User: Which surface of the target, ubiquinone biosynthesis O-methyltransferase, does this nanobody cover?

Target: MLGLGRGGKGDIYRLTTGAESTGNQAMFRSWVYDSLILRLTARWYAEVLKRLPAGAVLLDVGIGTAGALAANAETVRCKGVRITGIDIDADYIVRARRRLEETALGAHAEVRLESVYDHRAGPYDAVYFSASFMLLPEPERALRHCTALLSPGGRIFFTQTIQQRPSRGMEWFKPMLKRLTSIDFGRVTYEDAFKAQLDAAGLSLEELTVLSRHGNRASCLAVARPRS

Starting nanobody: EVQLLESGGGEVQPGGSLRLSCAASGFTKSVATMSWYRQAPGKQREWVSVISTDGDAAYAESVKGRFTISRDNAKNTLYLQMSSLRAEDTAVYYCAKVKKRPGLLIRYWGQGTLVTVKP

Structure prediction before any mutation:
């Protein structure tokens, strides 16, 4: 089941991140994982903010607990960026609301408990997927929907890990690296597959910038525009 | 059988108050996230408020300061205390409850209760 179903007694969402764990090892792994992921996503968020004009209106898809946004609070305030954050996880939304209050971002940002497929606000100068795009059950539908939410000249931003086709050894070592580091390297996005997804959704890639590289894997910022 | 049953809707004057209730049955857990949504005539359903598993709450900006979400876990009942009601609060109000399973999040909806704020 992909995305929201309507007309029945329940809607089904595929959970691709944020699986709950209890117990000491799961709690420690979650804390370490959250700390490392926050540093990375905060840097990614900063790069997106650099590319936005003053006063830009941004939709943050998969805002989570708003940690990356809050780490960039001064830039958001200085540029006057206005942010609507959405997520389907109720506990994340409650935590995000509190964090926005604690970092004095309430005048600049709001959060909503909504899936991207149900979001009907806008228009937006930018829609931003911070490592959330690869988790969507129907990515082409999400891109078409978000395109309809853009103001004229609006863009869709992505920050995520993108990999060239694997070197001979990397696919063999991923399970071992996960075991040794307690970090889930998860699924990766190949560059040609990512470009094909954009093309299938009627988007042209405006920018693909490597933010950091480790072997055949890169943390990338991508910017896309609707064709014509 | 999973069932969410809203009640407490009705007609009220501007500035008035109403308390909505949502009785949940057919769930195996009494503690879960619960939320309120509303759908005004001619508009899409929108989120109103949510209460988390640990009891903290969040509100849409349009209702913050006027609405209070609460729950009684022993009765498996969700509440929405609405005050300072305005014409734009006129909507069908739905409660929702989330059931989490490995890899899936399932959101169940009630049938809705109509709130009308007469001008």
């Amino acid at each position: 089941m992909l995305g929201l179903g309507r007309g029945g007694k329940g809607d089904i969402y595929r959970l691709t991140t944020g699986a709950e764990s209890t117990g000491n090892q799961a709690m420690f792994r979650s804390w370490v994982y959250d700390s490392l992921i926050l540093r990375l996503t905060a840097r990614w968020y900063a790069e997106v903010l650099k590319r936005l004009p003053a006063g830009a209106v941004l939709l943050d898809v998969g805002i989570g607990t708003a940690g990356a946004l809050a780490a960039n609070a001064e830039t958001v305030r200085c540029k006057g960026v206005r942010i609507t954050g959405i997520d389907i996880d109720a506990d994340y939304i409650v935590r995000a609301r509190r964090r926005l209050e604690e970092t004095a971002l309430g005048a600049h940002a709001e959060v909503r408990l909504e899936s991207v497929y149900d979001h009907r606000a806008g228009p937006y100068d930018a829609v931003y997927f911070s490592a959330s795009f690869m988790l969507l059950p129907e990515p082409e539908r999400a891109l078409r929907h978000c395109t309809a939410l853009l103001s004229p000249g609006g863009r869709i931003f992505f920050t995520q890990t993108i990999q060239q086709r694997p070197s001979r050894g990397m696919e063999w070592f991923k399970p071992m690296l996960k075991r040794l580091t307690s970090i889930d390297f998860g699924r990766v996005t190949y560059e040609d597959a990512f470009k094909a997804q954009l093309d299938a959704a009627g988007l042209s890639l405006e920018e693909l910038t490597v933010l950091s590289r480790h072997g055949n894997r890169a943390s990338c910022l991508a910017v896309a525009r609707p064709r014509s | 059988e999973v069932q969410l049953l809203e009640s407490g809707g009705g007609e009220v004057q501007p500035g008035g108050s109403l308390r909505l209730s949502c009785a949940a049955s057919g769930f195996t857990k009494s503690v879960a996230t619960m939320s309120w949504y509303r759908q005004a005539p001619g508009k899409q359903r929108e989120w109103v408020s949510v209460i988390s598993t640990d009891g903290d709450a969040a509100y849409a900006e349009s209702v913050k300061g006027r609405f209070t979400i609460s729950r009684d876990n022993a009765k498996n009942t969700l509440y929405l205390q609405m005050s300072s009601l305005r014409a734009e609060d006129t909507a069908v109000y739905y409660c929702a409850k989330v059931k989490k399973r490995p890899g899936l999040l399932i959101r169940y909806w009630g049938q809705g209760t109509l709130v009308t704020v007469k001008p």

Reply: It covers the target's helix from Ala90 to Glu101, the strand around Leu113, neighboring loops and part of the N-terminal stretch. Numbering is sequential along each chain, without an antibody scheme. All structures and binding outcomes here are computed, not measured.

User: The nanobody's CDR2 Ala58 rests against target Val94 and Arg97. What does Ala58Ser do?

Reply: It is predicted to impair binding severely, so the start remains the running best. No reliable pose emerges. A hydroxyl with no added nonpolar surface may be a poor neighbor for Val94.

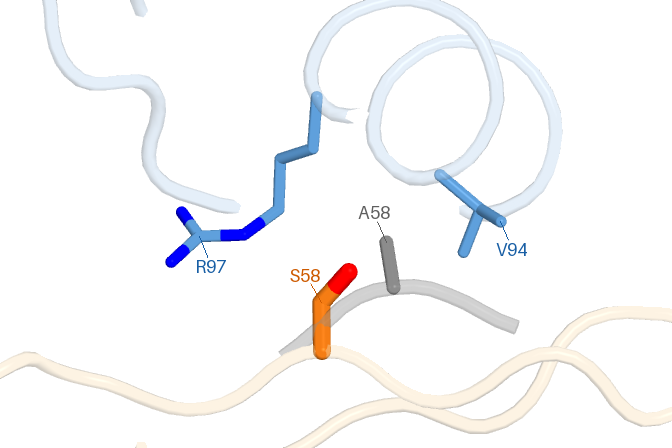
Ala58Ser beside target Val94 and Arg97, with the old side chain gray, the new one orange and target residues blue. In every panel, a dashed line is a polar contact in that particular model; the text counts only contacts that most of the models share.

User: Lys100 in CDR3 touches target Glu20 and forms a salt bridge with Asp89. How about Lys100Pro?

Reply: This candidate ranks far worse and cannot be placed confidently. Proline removes the charge and restricts the backbone, either of which could matter.

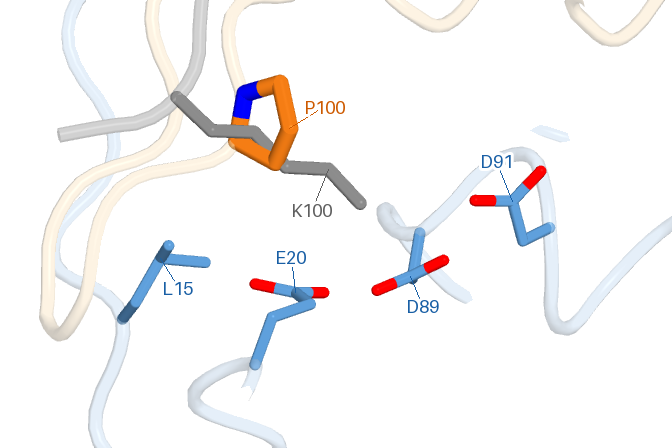
Lys100Pro overlaid on the earlier pose, with target Leu15, Glu20, Asp89 and Asp91.

User: And Ser52Leu/Ile106Leu? CDR2 Ser52 meets target Val94, while CDR3 Ile106 grazes target Asp11 and Ile12.

Reply: By the model, it is far less likely to bind. There is no dependable pose to inspect, and neither replacement can be blamed individually.

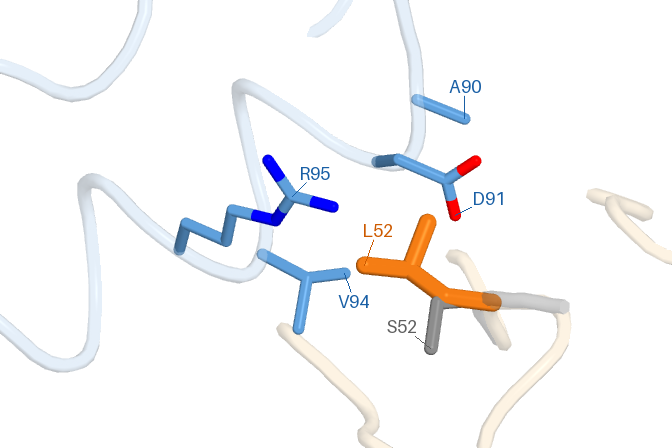
Ser52Leu overlaid on the earlier pose, with target Ala90, Asp91, Val94 and Arg95.

User: CDR1 Thr33 contacts target Ala90. CDR3 Leu105 lies against target Tyr13 and Leu15, pairing backbones with Tyr13. What about Thr33Val/Leu105Met?

Reply: It ranks far worse, with no trustworthy placement. Losing threonine's hydroxyl or leucine's branched shape might be responsible, but the two are not separated.

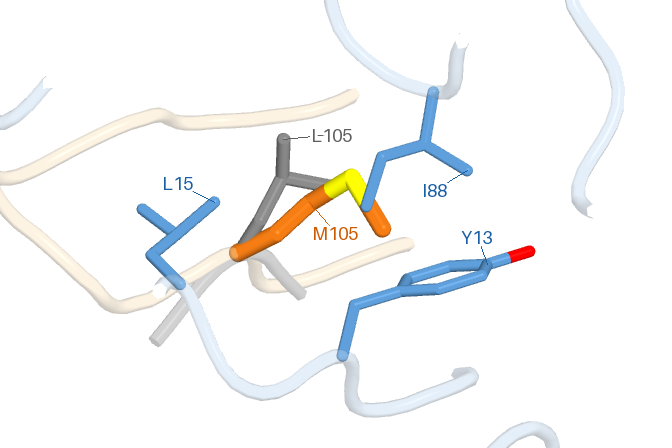
Leu105Met overlaid on the earlier pose, with target Tyr13, Leu15 and Ile88.

User: CDR3 Leu104 only skims target Ile12 through Leu15. How does Leu104Tyr fare?

Reply: It is predicted to improve binding and becomes the running best. Tyr104 settles against target Ile12, the pose shifts, and binder Arg107 loses its hydrogen bond to target Tyr13. The ring probably offers a broader packing surface.

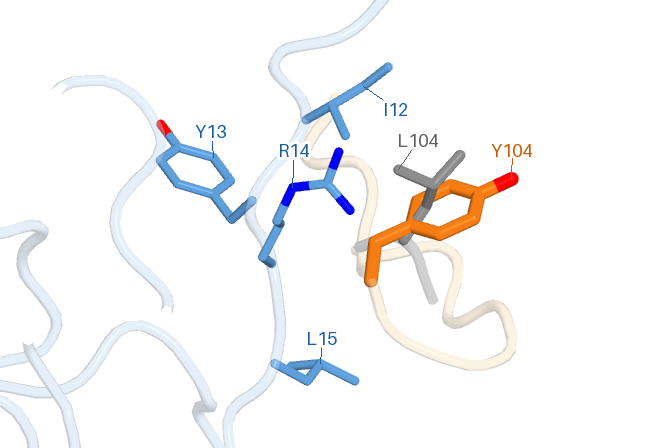
Leu104Tyr with target Ile12, Tyr13, Arg14 and Leu15.

User: On that background, what does Ser52Leu alone do at the serine touching target Val94?

Reply: It ranks far better and is carried forward. Leu52 contacts target Ala90 and Asp91 as well as Val94. The pose shifts, and framework Trp47 gains packing against target Ile93 and a backbone hydrogen bond to Glu114. Leucine likely covers this helix face more fully than serine. The earlier pair's result may therefore reflect Ile106Leu or the absence of Tyr104.

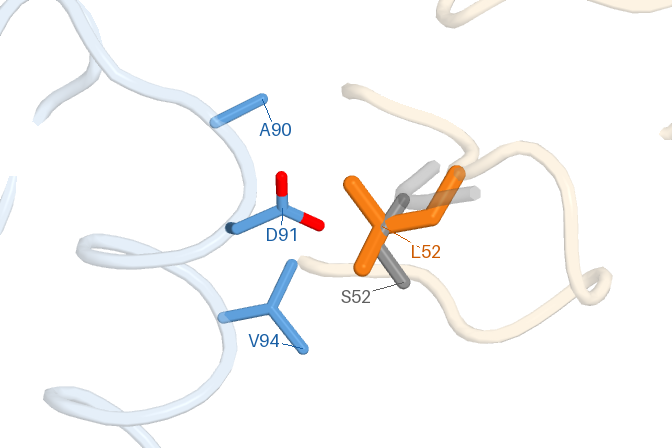
Ser52Leu with target Ala90, Asp91 and Val94.

User: CDR3 Pro102 brushes target Glu20. What happens with Pro102Gly?

Reply: Binding is predicted to be greatly impaired, and no pose is convincing. So faint a contact explains little, though glycine might loosen the loop in this background.

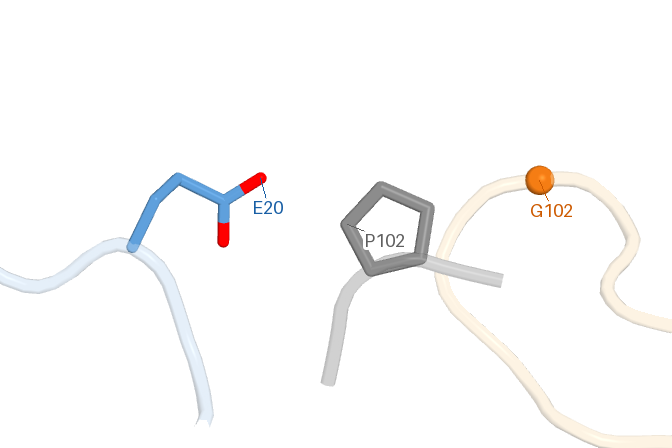
Pro102Gly overlaid on the earlier pose, with target Glu20.

User: CDR2 Asp56 makes a salt bridge with target Arg98. How does Asp56Leu compare?

Reply: It ranks worse than the running best. Leu56 reaches target Val94, but that nonpolar contact apparently does not repay the lost charge pair.

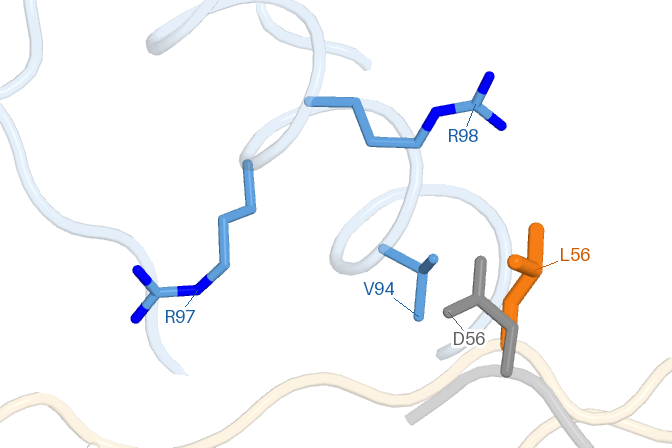
Asp56Leu with target Val94, Arg97 and Arg98.

User: In CDR3, Gly103 now grazes target Tyr13 through Leu15, and Arg107 hydrogen-bonds to target Ile88's backbone. What about Gly103Ala/Arg107Ile?

Reply: The model makes this candidate far less likely to bind. Ala103 pairs backbones with target Leu15, while Ile107 does so with target Asp11 and touches Tyr13. However, binder Trp47 loses its bond to target Glu114, and binder Lys100 loses a salt bridge with target Asp91. The N-terminal contacts may be poor compensation, though neither replacement is isolated.

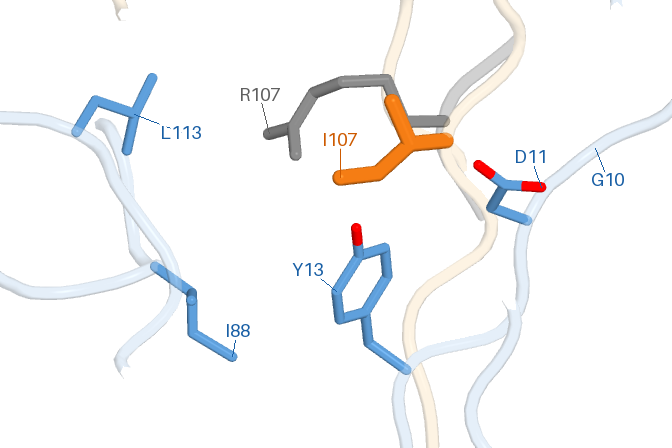
Arg107Ile with target Gly10, Asp11, Tyr13, Ile88 and Leu113.

User: And Arg107Tyr, changing only that arginine bonded to target Ile88?

Reply: It ranks far worse, leaving the placement uncertain. Arginine's charge or flexible reach probably matters, and tyrosine supplies neither.

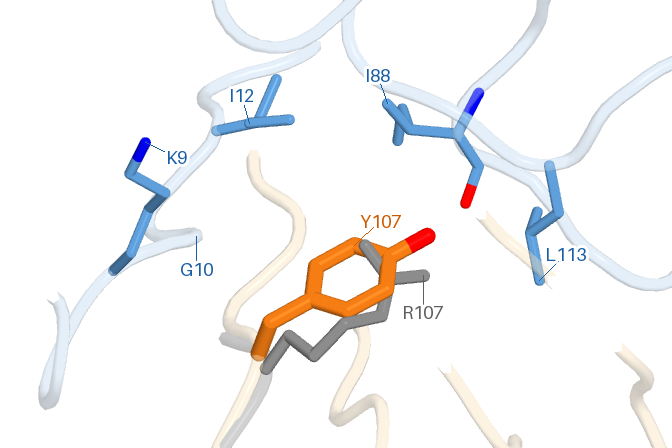
Arg107Tyr overlaid on the earlier pose, with target Lys9, Gly10, Ile12, Ile88 and Leu113.

User: CDR1 Lys29 has no consistent target contact, and binder Pro102 still brushes target Glu20. What does Lys29Phe/Pro102Gly do?

Reply: The pair is predicted to improve binding, and both replacements join the running best. Phe29 also lacks a steady partner, while Gly102 skims target Pro137. In the shifted pose, binder Ala58, Lys100 and Tyr104 gain packing against target Ile93, Ile88 and Tyr117, respectively. Binder Trp47, Lys100 and Arg107 lose their respective polar links to target Glu114, Asp91 and Ile88.

Since Pro102Gly alone ranks far worse, Lys29Phe makes the difference when glycine is present. Its contacts do not explain why, and its effect alone is unknown.

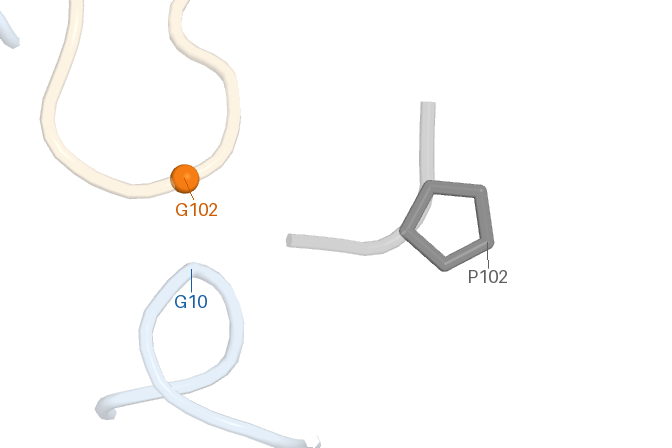
Pro102Gly with target Gly10, the old binder overlaid on the new pose.

User: CDR2 Val50 sits against target Leu113, and binder Arg107 now forms a salt bridge with target Asp118. How about Val50Gln/Arg107Lys?

Reply: It ranks far worse. The nanobody adopts a different pose, with Gln50 grazing target Ile88 and Ser115, and Lys107 pairing with target Asp184. Glutamine may suit the nonpolar patch poorly, or lysine may not reproduce arginine's geometry.

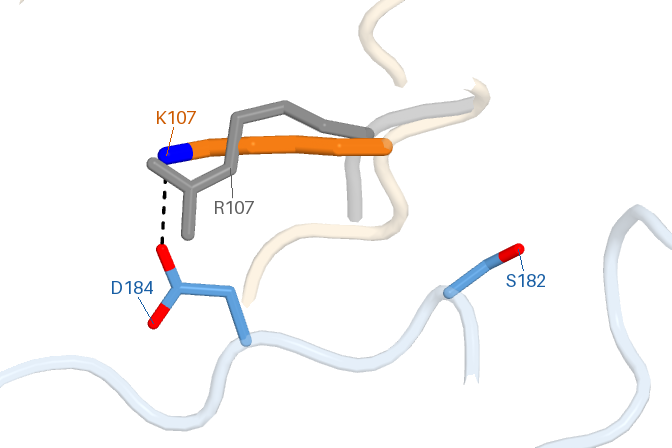
Arg107Lys with target Ser182 and Asp184, the old binder overlaid on the new pose.

User: Binder Lys100 contacts target Ile88 and pairs with Asp89, while binder Leu105 now lies against target Ile88, Leu113 and Glu114. What about Lys100Arg/Leu105Phe?

Reply: Binding becomes far less likely, by the model. In another pose, Arg100 forms a salt bridge with target Asp87 and touches Asp89 and Tyr92, while Phe105 finds no lasting contact. One or both larger side chains may not fit the previous arrangement.

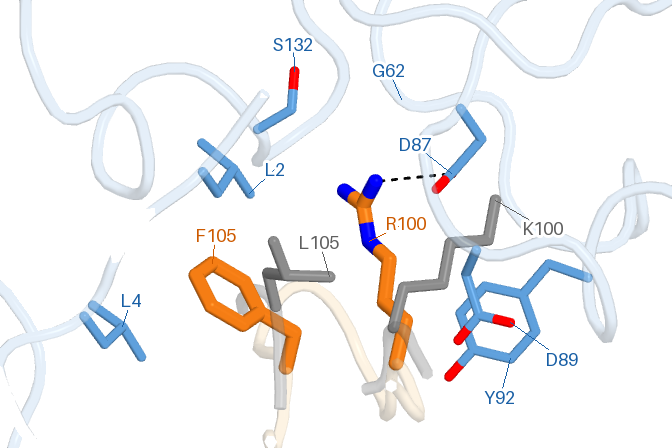
Lys100Arg/Leu105Phe with target residues including Asp87, Asp89 and Tyr92, the old binder overlaid on the new pose.

User: CDR2 Ala57 lightly touches target Val94. Binder Tyr104 rests on target Tyr117 and Pro137 and hydrogen-bonds to Glu138. How does Ala57Met/Tyr104Trp do?

Reply: It ranks about the same, so the running best stays. Met57 remains marginal, Trp104 contacts the same three residues without the hydrogen bond, and binder Ala58 loses contact with target Ile93. Either aromatic ring seems acceptable here.

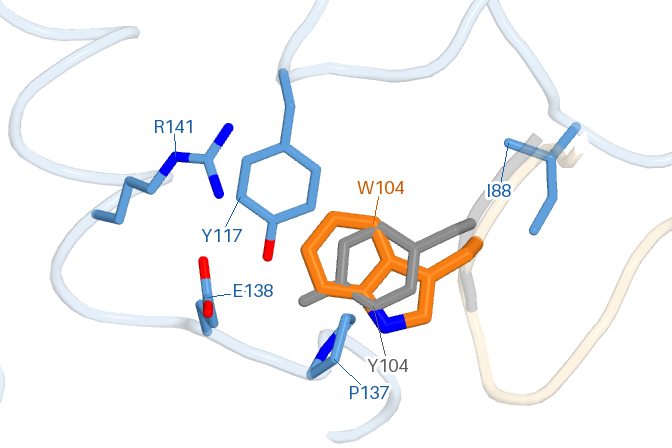
Tyr104Trp with target Ile88, Tyr117, Pro137, Glu138 and Arg141.

User: Binder Ala58 touches target Ile93, Val94 and Arg97. What does Ala58Thr do?

Reply: Predicted binding is essentially unchanged, and alanine stays. Thr58 keeps those contacts. Its methyl group may supply packing that serine lacks, although the two candidates also differ in background.

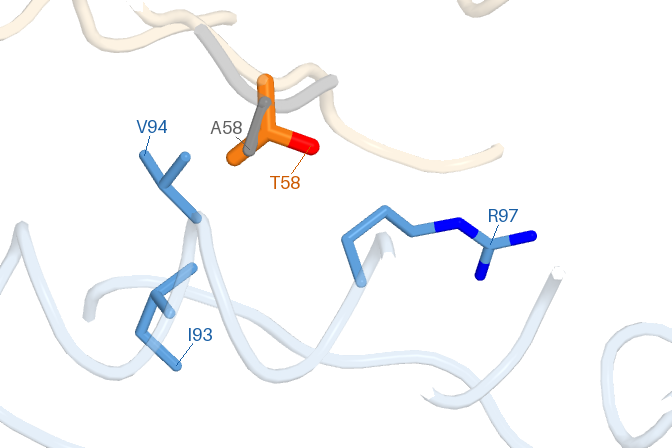
Ala58Thr with target Ile93, Val94 and Arg97.

User: Which candidate is best overall?

Reply: The one carrying Lys29Phe/Ser52Leu/Pro102Gly/Leu104Tyr, which ranks far better than the start and has a confidently predicted interface.

Its sequence: EVQLLESGGGEVQPGGSLRLSCAASGFTFSVATMSWYRQAPGKQREWVSVILTDGDAAYAESVKGRFTISRDNAKNTLYLQMSSLRAEDTAVYYCAKVKKRGGYLIRYWGQGTLVTVKP

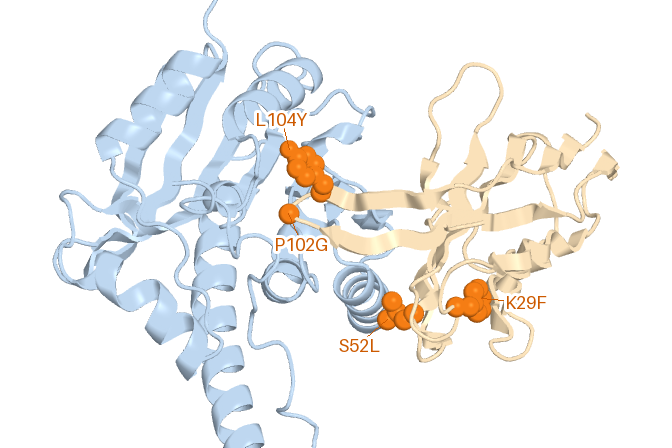
The whole final complex, with the target pale blue, the binder pale orange and side chains differing from the start as orange spheres.

User: What does this target want from a binder?

Reply: The predictions favor nonpolar cover over its helix and strand: binder Leu52 on target Ala90 and Val94, alanine or threonine at 58 beside target Ile93 and Val94, and binder Trp47 and Val50 on target Leu113, whose backbone hydrogen-bonds to framework Tyr37. In CDR3, they favor an aromatic residue at 104 against target Tyr117 and Pro137, and leucine at 105 against target Ile88 and Leu113.

Complementary charges surround this patch. Binder Asp56, Glu61, Lys64, Lys100 and Arg107 pair with target Arg98, Arg97, Glu101, Asp89 and Asp118, respectively, though no candidate varies the framework contacts.

In the binder, the predictions argue against removing the charges at 56, 100 or 107, against serine at 58, and against Gly102 without Phe29. They also disfavor Val50Gln/Arg107Lys and Lys100Arg/Leu105Phe, so preserving charge alone is not expected to preserve the fit.